Target, a Trm112 family protein from Chloroflexota: MSIGPNTQRLLEEDLLRCPACVTDPERRQAEQDPGRLALVHDAWLVCQSPGCGRKYPIRNDIPVLLISEGDRYRDVSVENLGKP

Starting design, a 93-residue minibinder: NDEKLIKRILKQLLIQIEMIQNKIKNEKDPEEKKELLDQLIEYFKEIESIMEIHGIKDPEFEKKFEKAFKELEQEKKKLKPKVEKELKKKHHQ

A model of the two together, with the target as the first chain:
């Protein structure tokens, strides 16, 4: 399945970031561009900051970029991510 | 510089709010509309928390956020009074 048109546009703009990493002062000090996200399974945005582990589902063409949502999937490996 | 990155996250969240509000305008099923409003409240709470914790002042963003908040309140009023009261309670917890 492919991502929807609104999510596609947002990803093409390369502006989406992990909100936990961006609001963390230690990450901002350690990384020039914290919280870069990778699209996985056409359904998840996975934080690429080392040690973060947060994953954000894309539901109904909306990336759910809430810190509490990302926290839920920190212990789930990328291969074990289900349907969002 | 640090404030710039945080403001970028606030703008990201506001874009998602606007996307959800557009879905609500086109949604006819009351149960789906309530679910979208429940989700929308979580985005408002996150923006409010980030702004409070980091002391962010951005008049242009705040104007857009206030407009989005007024639209949220209008959508709540279209619901049955019991549901509206429940959503307002959730937002303030």
């Amino acid at each position: 399945m492919s991502i929807g048109p609104n999510t596609q546009r947002l990803l093409e703009e390369d502006l989406l970031r992990c909100p936990a990493c961006v609001t963390d002062p230690e990450r901002r000090q350690a990384e020039q561009d914290p919280g870069r996200l990778a699209l996985v399974h056409d359904a998840w945005l996975v934080c690429q900051s080392p040690g973060c582990g947060r994953k954000y589902p894309i539901r109904n063409d909306i990336p759910v970029l809430l810190i509490s949502e990302g926290d839920r999937y920190r212990d789930v490996s990328v291969e074990n991510l289900g349907k969002p | 510089n640090d404030e710039k990155l945080i403001k970028r996250i606030l703008k990201q969240l506001l874009i998602q709010i606007e996307m959800i509000q557009n879905k609500i305008k086109n949604e006819k099923d009351p149960e789906e509309k309530k679910e979208l409003l429940d989700q929308l409240i979580e985005y408002f709470k996150e923006i409010e928390s980030i702004m409070e914790i980091h002391g962010i002042k951005d008049p242009e963003f705040e104007k857009k956020f206030e407009k989005a908040f007024k639209e949220l309140e209008q959508e709540k009023k279209k619901l049955k009074p019991k549901v509206e009261k429940e959503l307002k309670k959730k937002h303030h917890q």

The site on the target consisted mostly of loops. One stretch, N60 to I67, offered hydrophobic side chains (I62, P63, V64, L65, L66 and I67) together with backbone groups available for hydrogen bonding. Another ran from L15 through R17 and P19 to the helical residues V22 and T23, with R28 nearby.

The starting binder met this site with two helices. The first ran from D2, which formed a salt bridge with target R28, through Q12 and Q16, hydrogen-bonded to the backbone of target R17 and L65 respectively, to K23, which reached target N60. On the second, Y43 and E46 lay against target L66, and I50 and H54 against target T23. All structures and outcomes here were computed, and every statement about binding rests on a prediction rather than a measurement.

## Design 1: positions 42 and 46

Changing E to I at both positions 42 and 46 was predicted to be strongly deleterious relative to the starting design. On the binder's second helix, E42 had only grazed target L66, whereas E46 had rested against L66 and I67 and hydrogen-bonded to the I67 backbone. The altered binder could not be placed reliably on the target. An isoleucine side chain cannot hydrogen-bond, which may explain the loss, although the two changes were not separated.

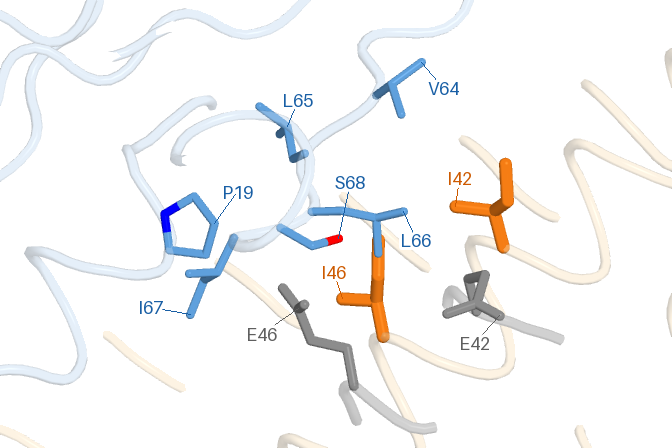
E to I at positions 42 and 46 beside target L65, L66 and I67, with old side chains in gray, new ones in orange and target residues in blue. Dashes in these pictures mark polar contacts in a single prediction; the text goes by what most predictions agree on, which may be fewer bonds.

## Design 2: position 39

Q to P at position 39 was predicted to be highly deleterious. The glutamine had only brushed target V64, and the proline only brushed L66. The larger shift was in the binder's first helix, where I9 lost target P19, Q12 lost its bond to the R17 backbone, and new contacts formed with target R9, L10 and L15. Proline lacks the backbone NH that a helix needs, so it probably distorted the second helix and altered how the whole binder sat.

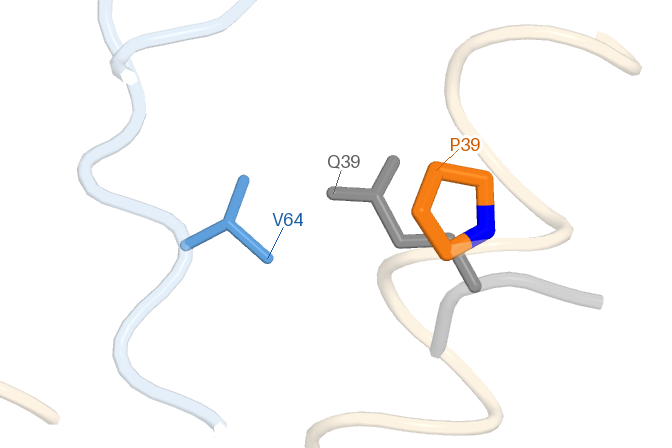
Q to P at position 39, with target V64.

## Design 3: position 19

The prediction for M to L at position 19 was neutral. Both side chains, projecting from the first helix, lay against target N6 and I62. Leucine is similar to methionine in size and hydrophobicity and apparently served equally well, but the change was not kept.

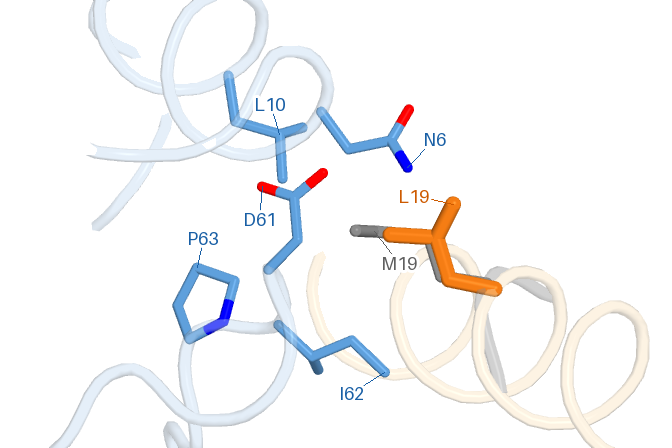
M to L at position 19, near target N6, L10 and I62.

## Design 4: positions 16 and 54

Together, Q to E at position 16 and H to Q at position 54 were predicted to be beneficial. In the first helix, E16 retained a hydrogen bond to the backbone of target L65 but gave up the glutamine's packing against I62 and L65. In the second, Q54 hydrogen-bonded to the backbone of target T23, a residue that the histidine had merely leaned on. Binder I6 also gained contact with T23. The flexible amide at 54 was a plausible source of the gain, but neither change was tested alone. Both were carried forward in the best design so far.

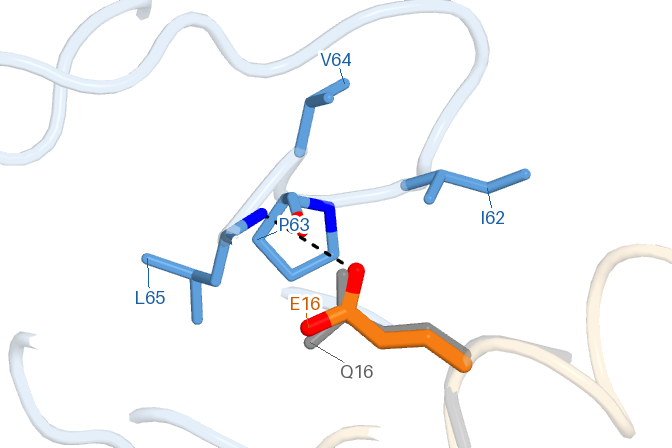
Q to E at position 16, beside target I62, P63, V64 and L65.

## Design 5: positions 6 and 20

I to Y at position 6, combined with I to T at position 20, was predicted to be neutral. Binder I6 had nestled against target V22, T23 and R28, while the tyrosine found no lasting partner. Position 20 stayed at the fringe of target I62. Binder Q54 lost its hydrogen bond, but E16, Q39 and E42 picked up contacts with target P63, V64 and L66, which may have compensated. Neither change was retained.

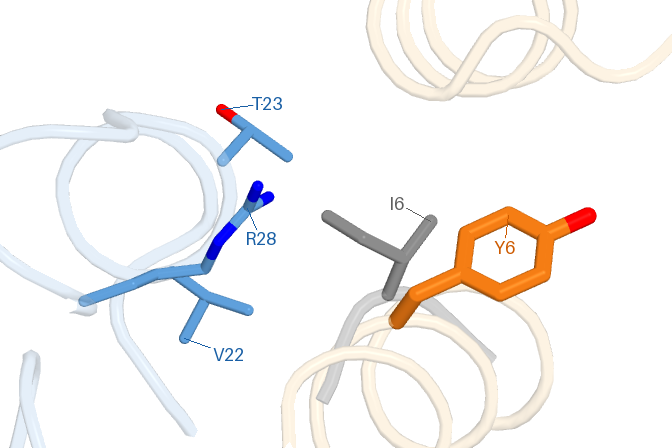
I to Y at position 6, with target V22, T23 and R28.

## Design 6: position 50

I to V at position 50 was also predicted to be neutral. Valine, shorter by a methylene group, still reached target T23 from the second helix, suggesting that the extra bulk mattered little. The isoleucine stayed.

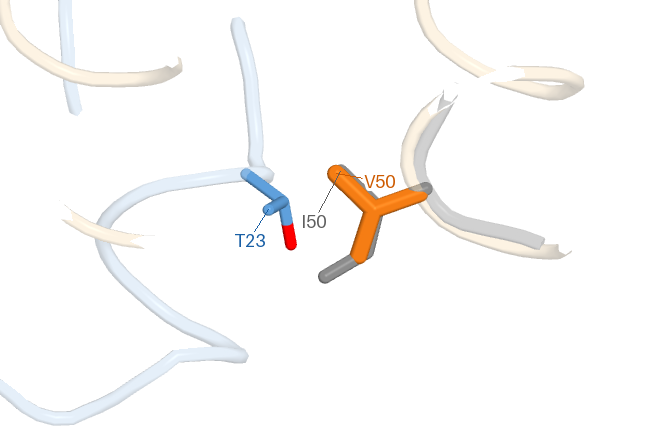
I to V at position 50, next to target T23.

## Design 7: positions 5 and 46

Pairing L to M at position 5 with E to T at position 46 was predicted to be markedly deleterious. Binder M5 preserved the leucine's contacts with target R28 and P34. T46, however, touched only target L66, losing both the packing and the hydrogen bond at I67, and binder E16 lost its bond to the L65 backbone. Threonine is polar but probably too short to reach the I67 backbone. As in design 1, a β-branched residue at 46 accompanied a large loss, though again alongside another change.

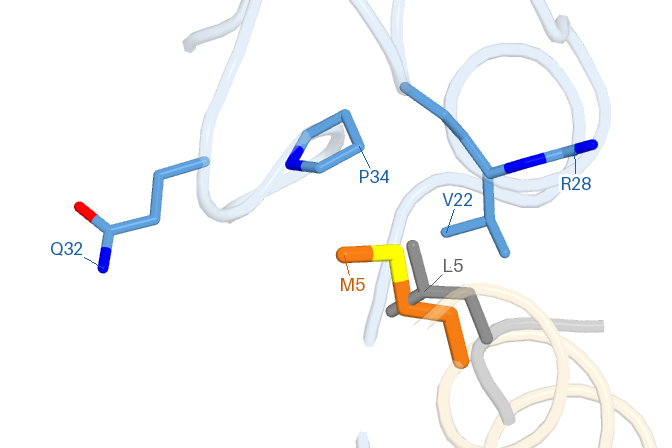
L to M at position 5, near target V22, R28, Q32 and P34.

## Design 8: positions 16 and 54

A strongly deleterious effect was predicted for E to K at position 16 with Q to N at position 54. The old residues had hydrogen-bonded to the backbone of target L65 and T23, respectively, and the new design yielded no dependable binding arrangement. Lysine put a long, positively charged side chain by a hydrophobic patch, while asparagine shortened the reach toward T23. Either could have been responsible.

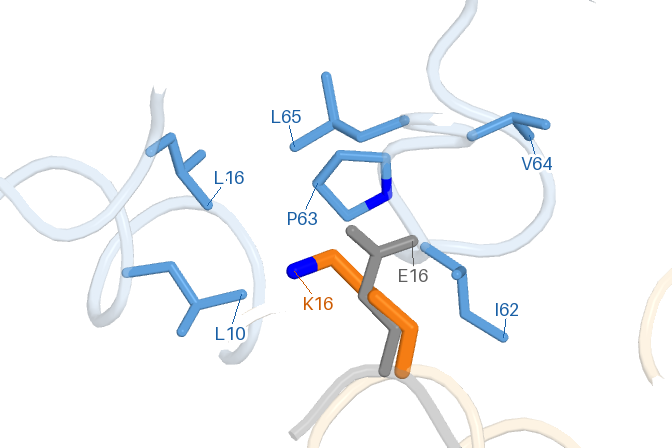
E to K at position 16, with target L10, I62, P63 and L65.

## Design 9: position 46

E to Q at position 46 was predicted to be beneficial. Glutamine kept the packing against target L66 and I67 and the bond to the I67 backbone, and added a bond to the L65 backbone. Unlike glutamate, an amide can both donate and accept hydrogen bonds, which probably suited this run of backbone groups. Nearby, binder Y43 gained a bond to target P63 and E42 settled against L66, while E16 traded its L65 hydrogen bond for contact with P63. This became the best design so far.

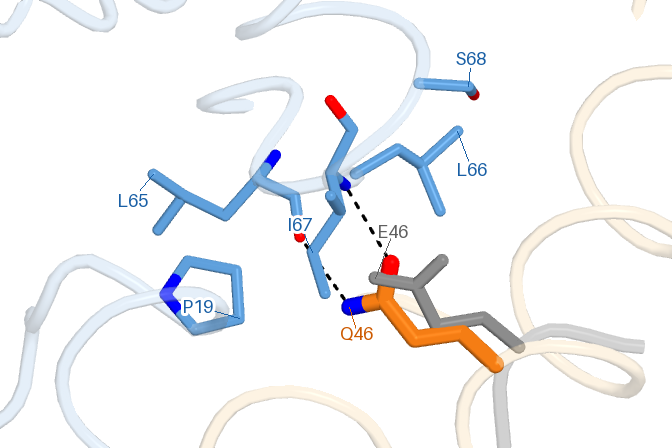
E to Q at position 46, beside target L65, L66 and I67.

## Design 10: position 43

For Y to T at position 43, the predicted effect was neutral. The tyrosine had hydrogen-bonded to the backbone of target P63 and L65 and lain against L66, which the threonine scarcely reached. The contacts did not explain why so much could be lost without cost. Y43 was kept.

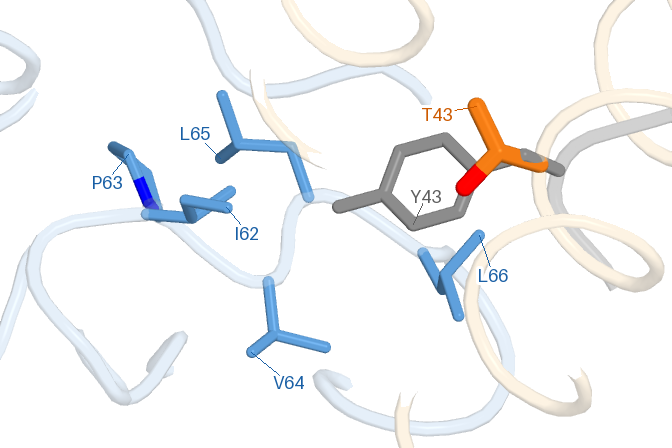
Y to T at position 43, with target P63, V64, L65 and L66.

## Design 11: positions 13 and 20

L to N at position 13 and I to A at position 20 were jointly predicted to be severely deleterious. Position 13 lost its faint contact with target L65, and alanine at 20 hardly reached I62, which the isoleucine had covered. Elsewhere on the first helix, L5 lost target R28 and Q12 lost its bond to the R17 backbone. Removing two large hydrophobic side chains may have loosened this helix, especially as asparagine is a poor helix former, but the blame could not be assigned to either change.

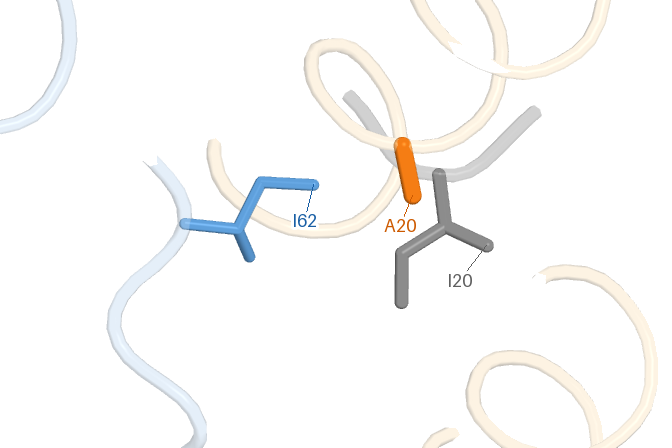
I to A at position 20, next to target I62.

## Design 12: position 16

Changing E to L at position 16 was predicted to be beneficial. By this stage the glutamate lay against target P63 and L65 without a hydrogen bond. Leucine made the same contacts, so the gain probably came from replacing a partly buried charge with a hydrophobic side chain. Binder I6 also gained contact with target V22, and R8 stopped packing against the like-charged target R17. The leucine was carried into the best design so far.

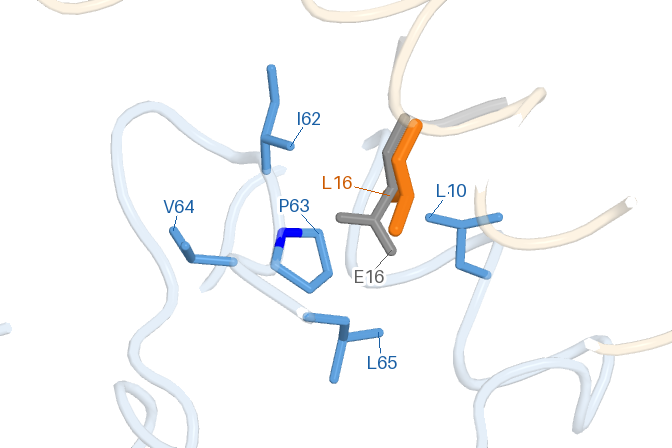
E to L at position 16, near target I62, P63 and L65.

## Design 13: position 13

L to H at position 13 gave a neutral prediction and was not adopted. The leucine had skimmed target L65, and the histidine skimmed both P19 and L65. This peripheral position evidently did not require leucine, although its tolerance of histidine did not show that the asparagine in design 11 was harmless.

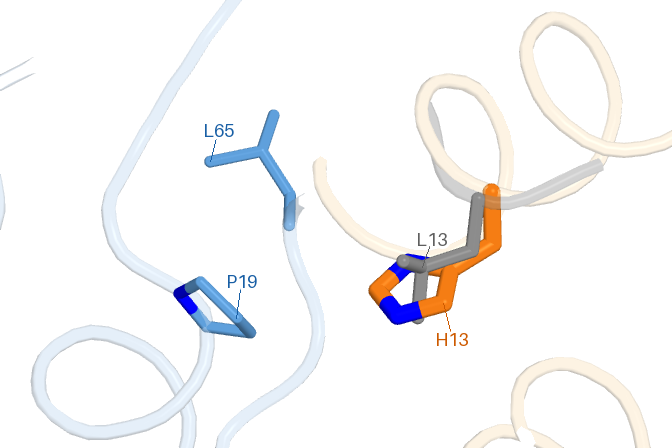
L to H at position 13, with target P19 and L65.

## Design 14: positions 9 and 32

The combination of I to V at position 9 and E to I at position 32 was predicted to be neutral. Binder V9 held on to target P19 and V22 but no longer reached R17, and position 32 lost a marginal contact with target N60. Binder I6 also came away from target V22, T23 and R28. As in design 5, the I6 contacts appeared dispensable. Both changes were dropped.

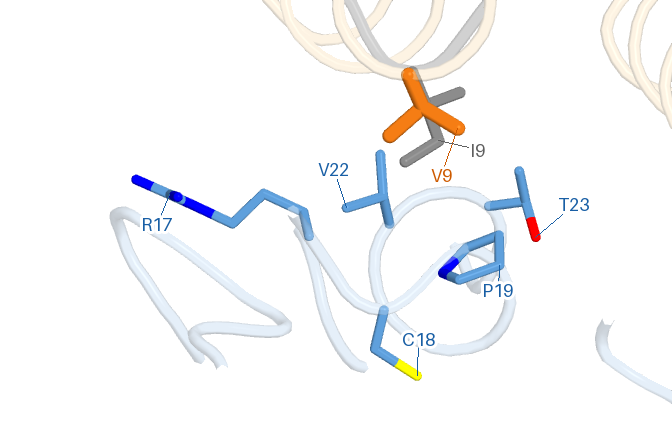
I to V at position 9, beside target R17, P19 and V22.

## Design 15: position 12

Q to G at position 12 was predicted to be strongly deleterious. The glutamine had fitted against target L16 and L65 while hydrogen-bonding to the R17 backbone, whereas glycine only grazed target L10 and L15. The first helix shifted toward those two leucines, and binder L5 and I6 lost contacts around target V22, T23 and R28. Glycine probably both removed an anchor between the target's loops and made the helix more flexible.

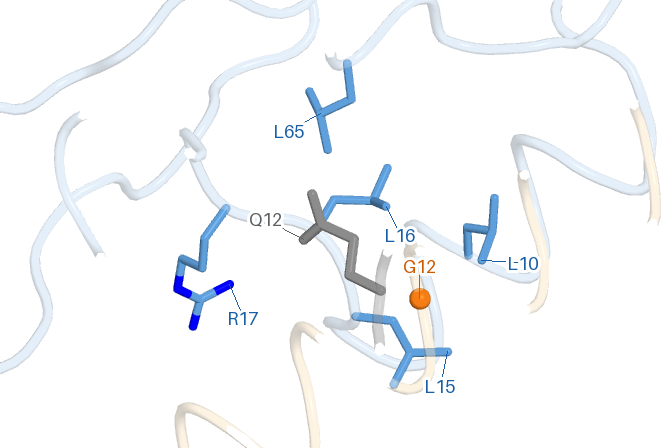
Q to G at position 12, with target L15, L16, R17 and L65.

## Design 16: position 43

The effect of Y to L at position 43 was predicted to be neutral. Leucine still lay against target L66 but gave up the tyrosine's packing on L65 and its bonds to the P63 and L65 backbone. Taken with design 10, this suggested that those bonds added little net stability. The tyrosine remained.

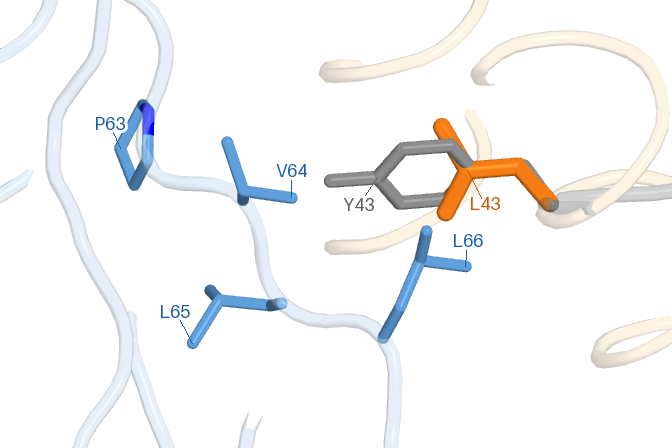
Y to L at position 43, near target P63, L65 and L66.

## The final design and the target's preferences

The best design overall was design 12: NDEKLIKRILKQLLILIEMIQNKIKNEKDPEEKKELLDQLIEYFKQIESIMEIQGIKDPEFEKKFEKAFKELEQEKKKLKPKVEKELKKKHHQ

It differed from the start by Q to L at position 16, E to Q at position 46 and H to Q at position 54. Its interface was modelled with confidence, and it was predicted to bind far better than the starting design.

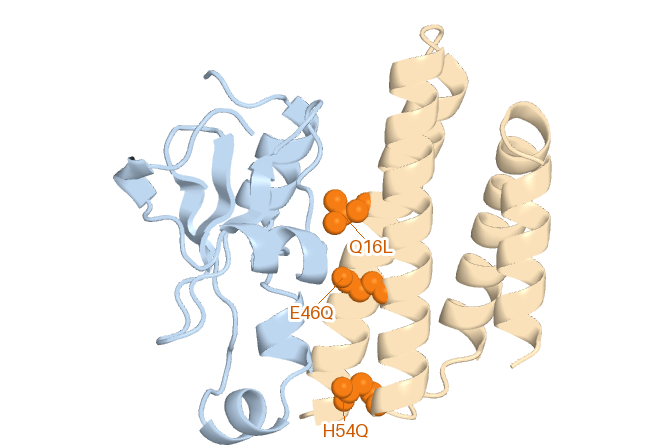
The whole final complex, with the target in pale blue, the binder in pale orange and side chains that differ from the start as orange spheres.

The predictions favored a binder that matched the target's exposed backbone with long, uncharged polar side chains and covered its hydrophobic loop with nonpolar ones. The best-supported choices were glutamine at 46, bonding to target L65 and I67, glutamine at 12, bonding to target R17, and leucine at 16, against target P63 and L65. Glutamine at 54, by target T23, also appeared suitable, though it was never tested in isolation. Binder positions 6, 9, 13, 19, 32, 43 and 50 tolerated at least one substitution.

The predictions argued against proline at 39 and glycine at 12, both within helices. With less certainty, because the changes came in pairs, they also disfavored β-branched residues at 46, lysine at 16 with asparagine at 54, and asparagine at 13 with alanine at 20.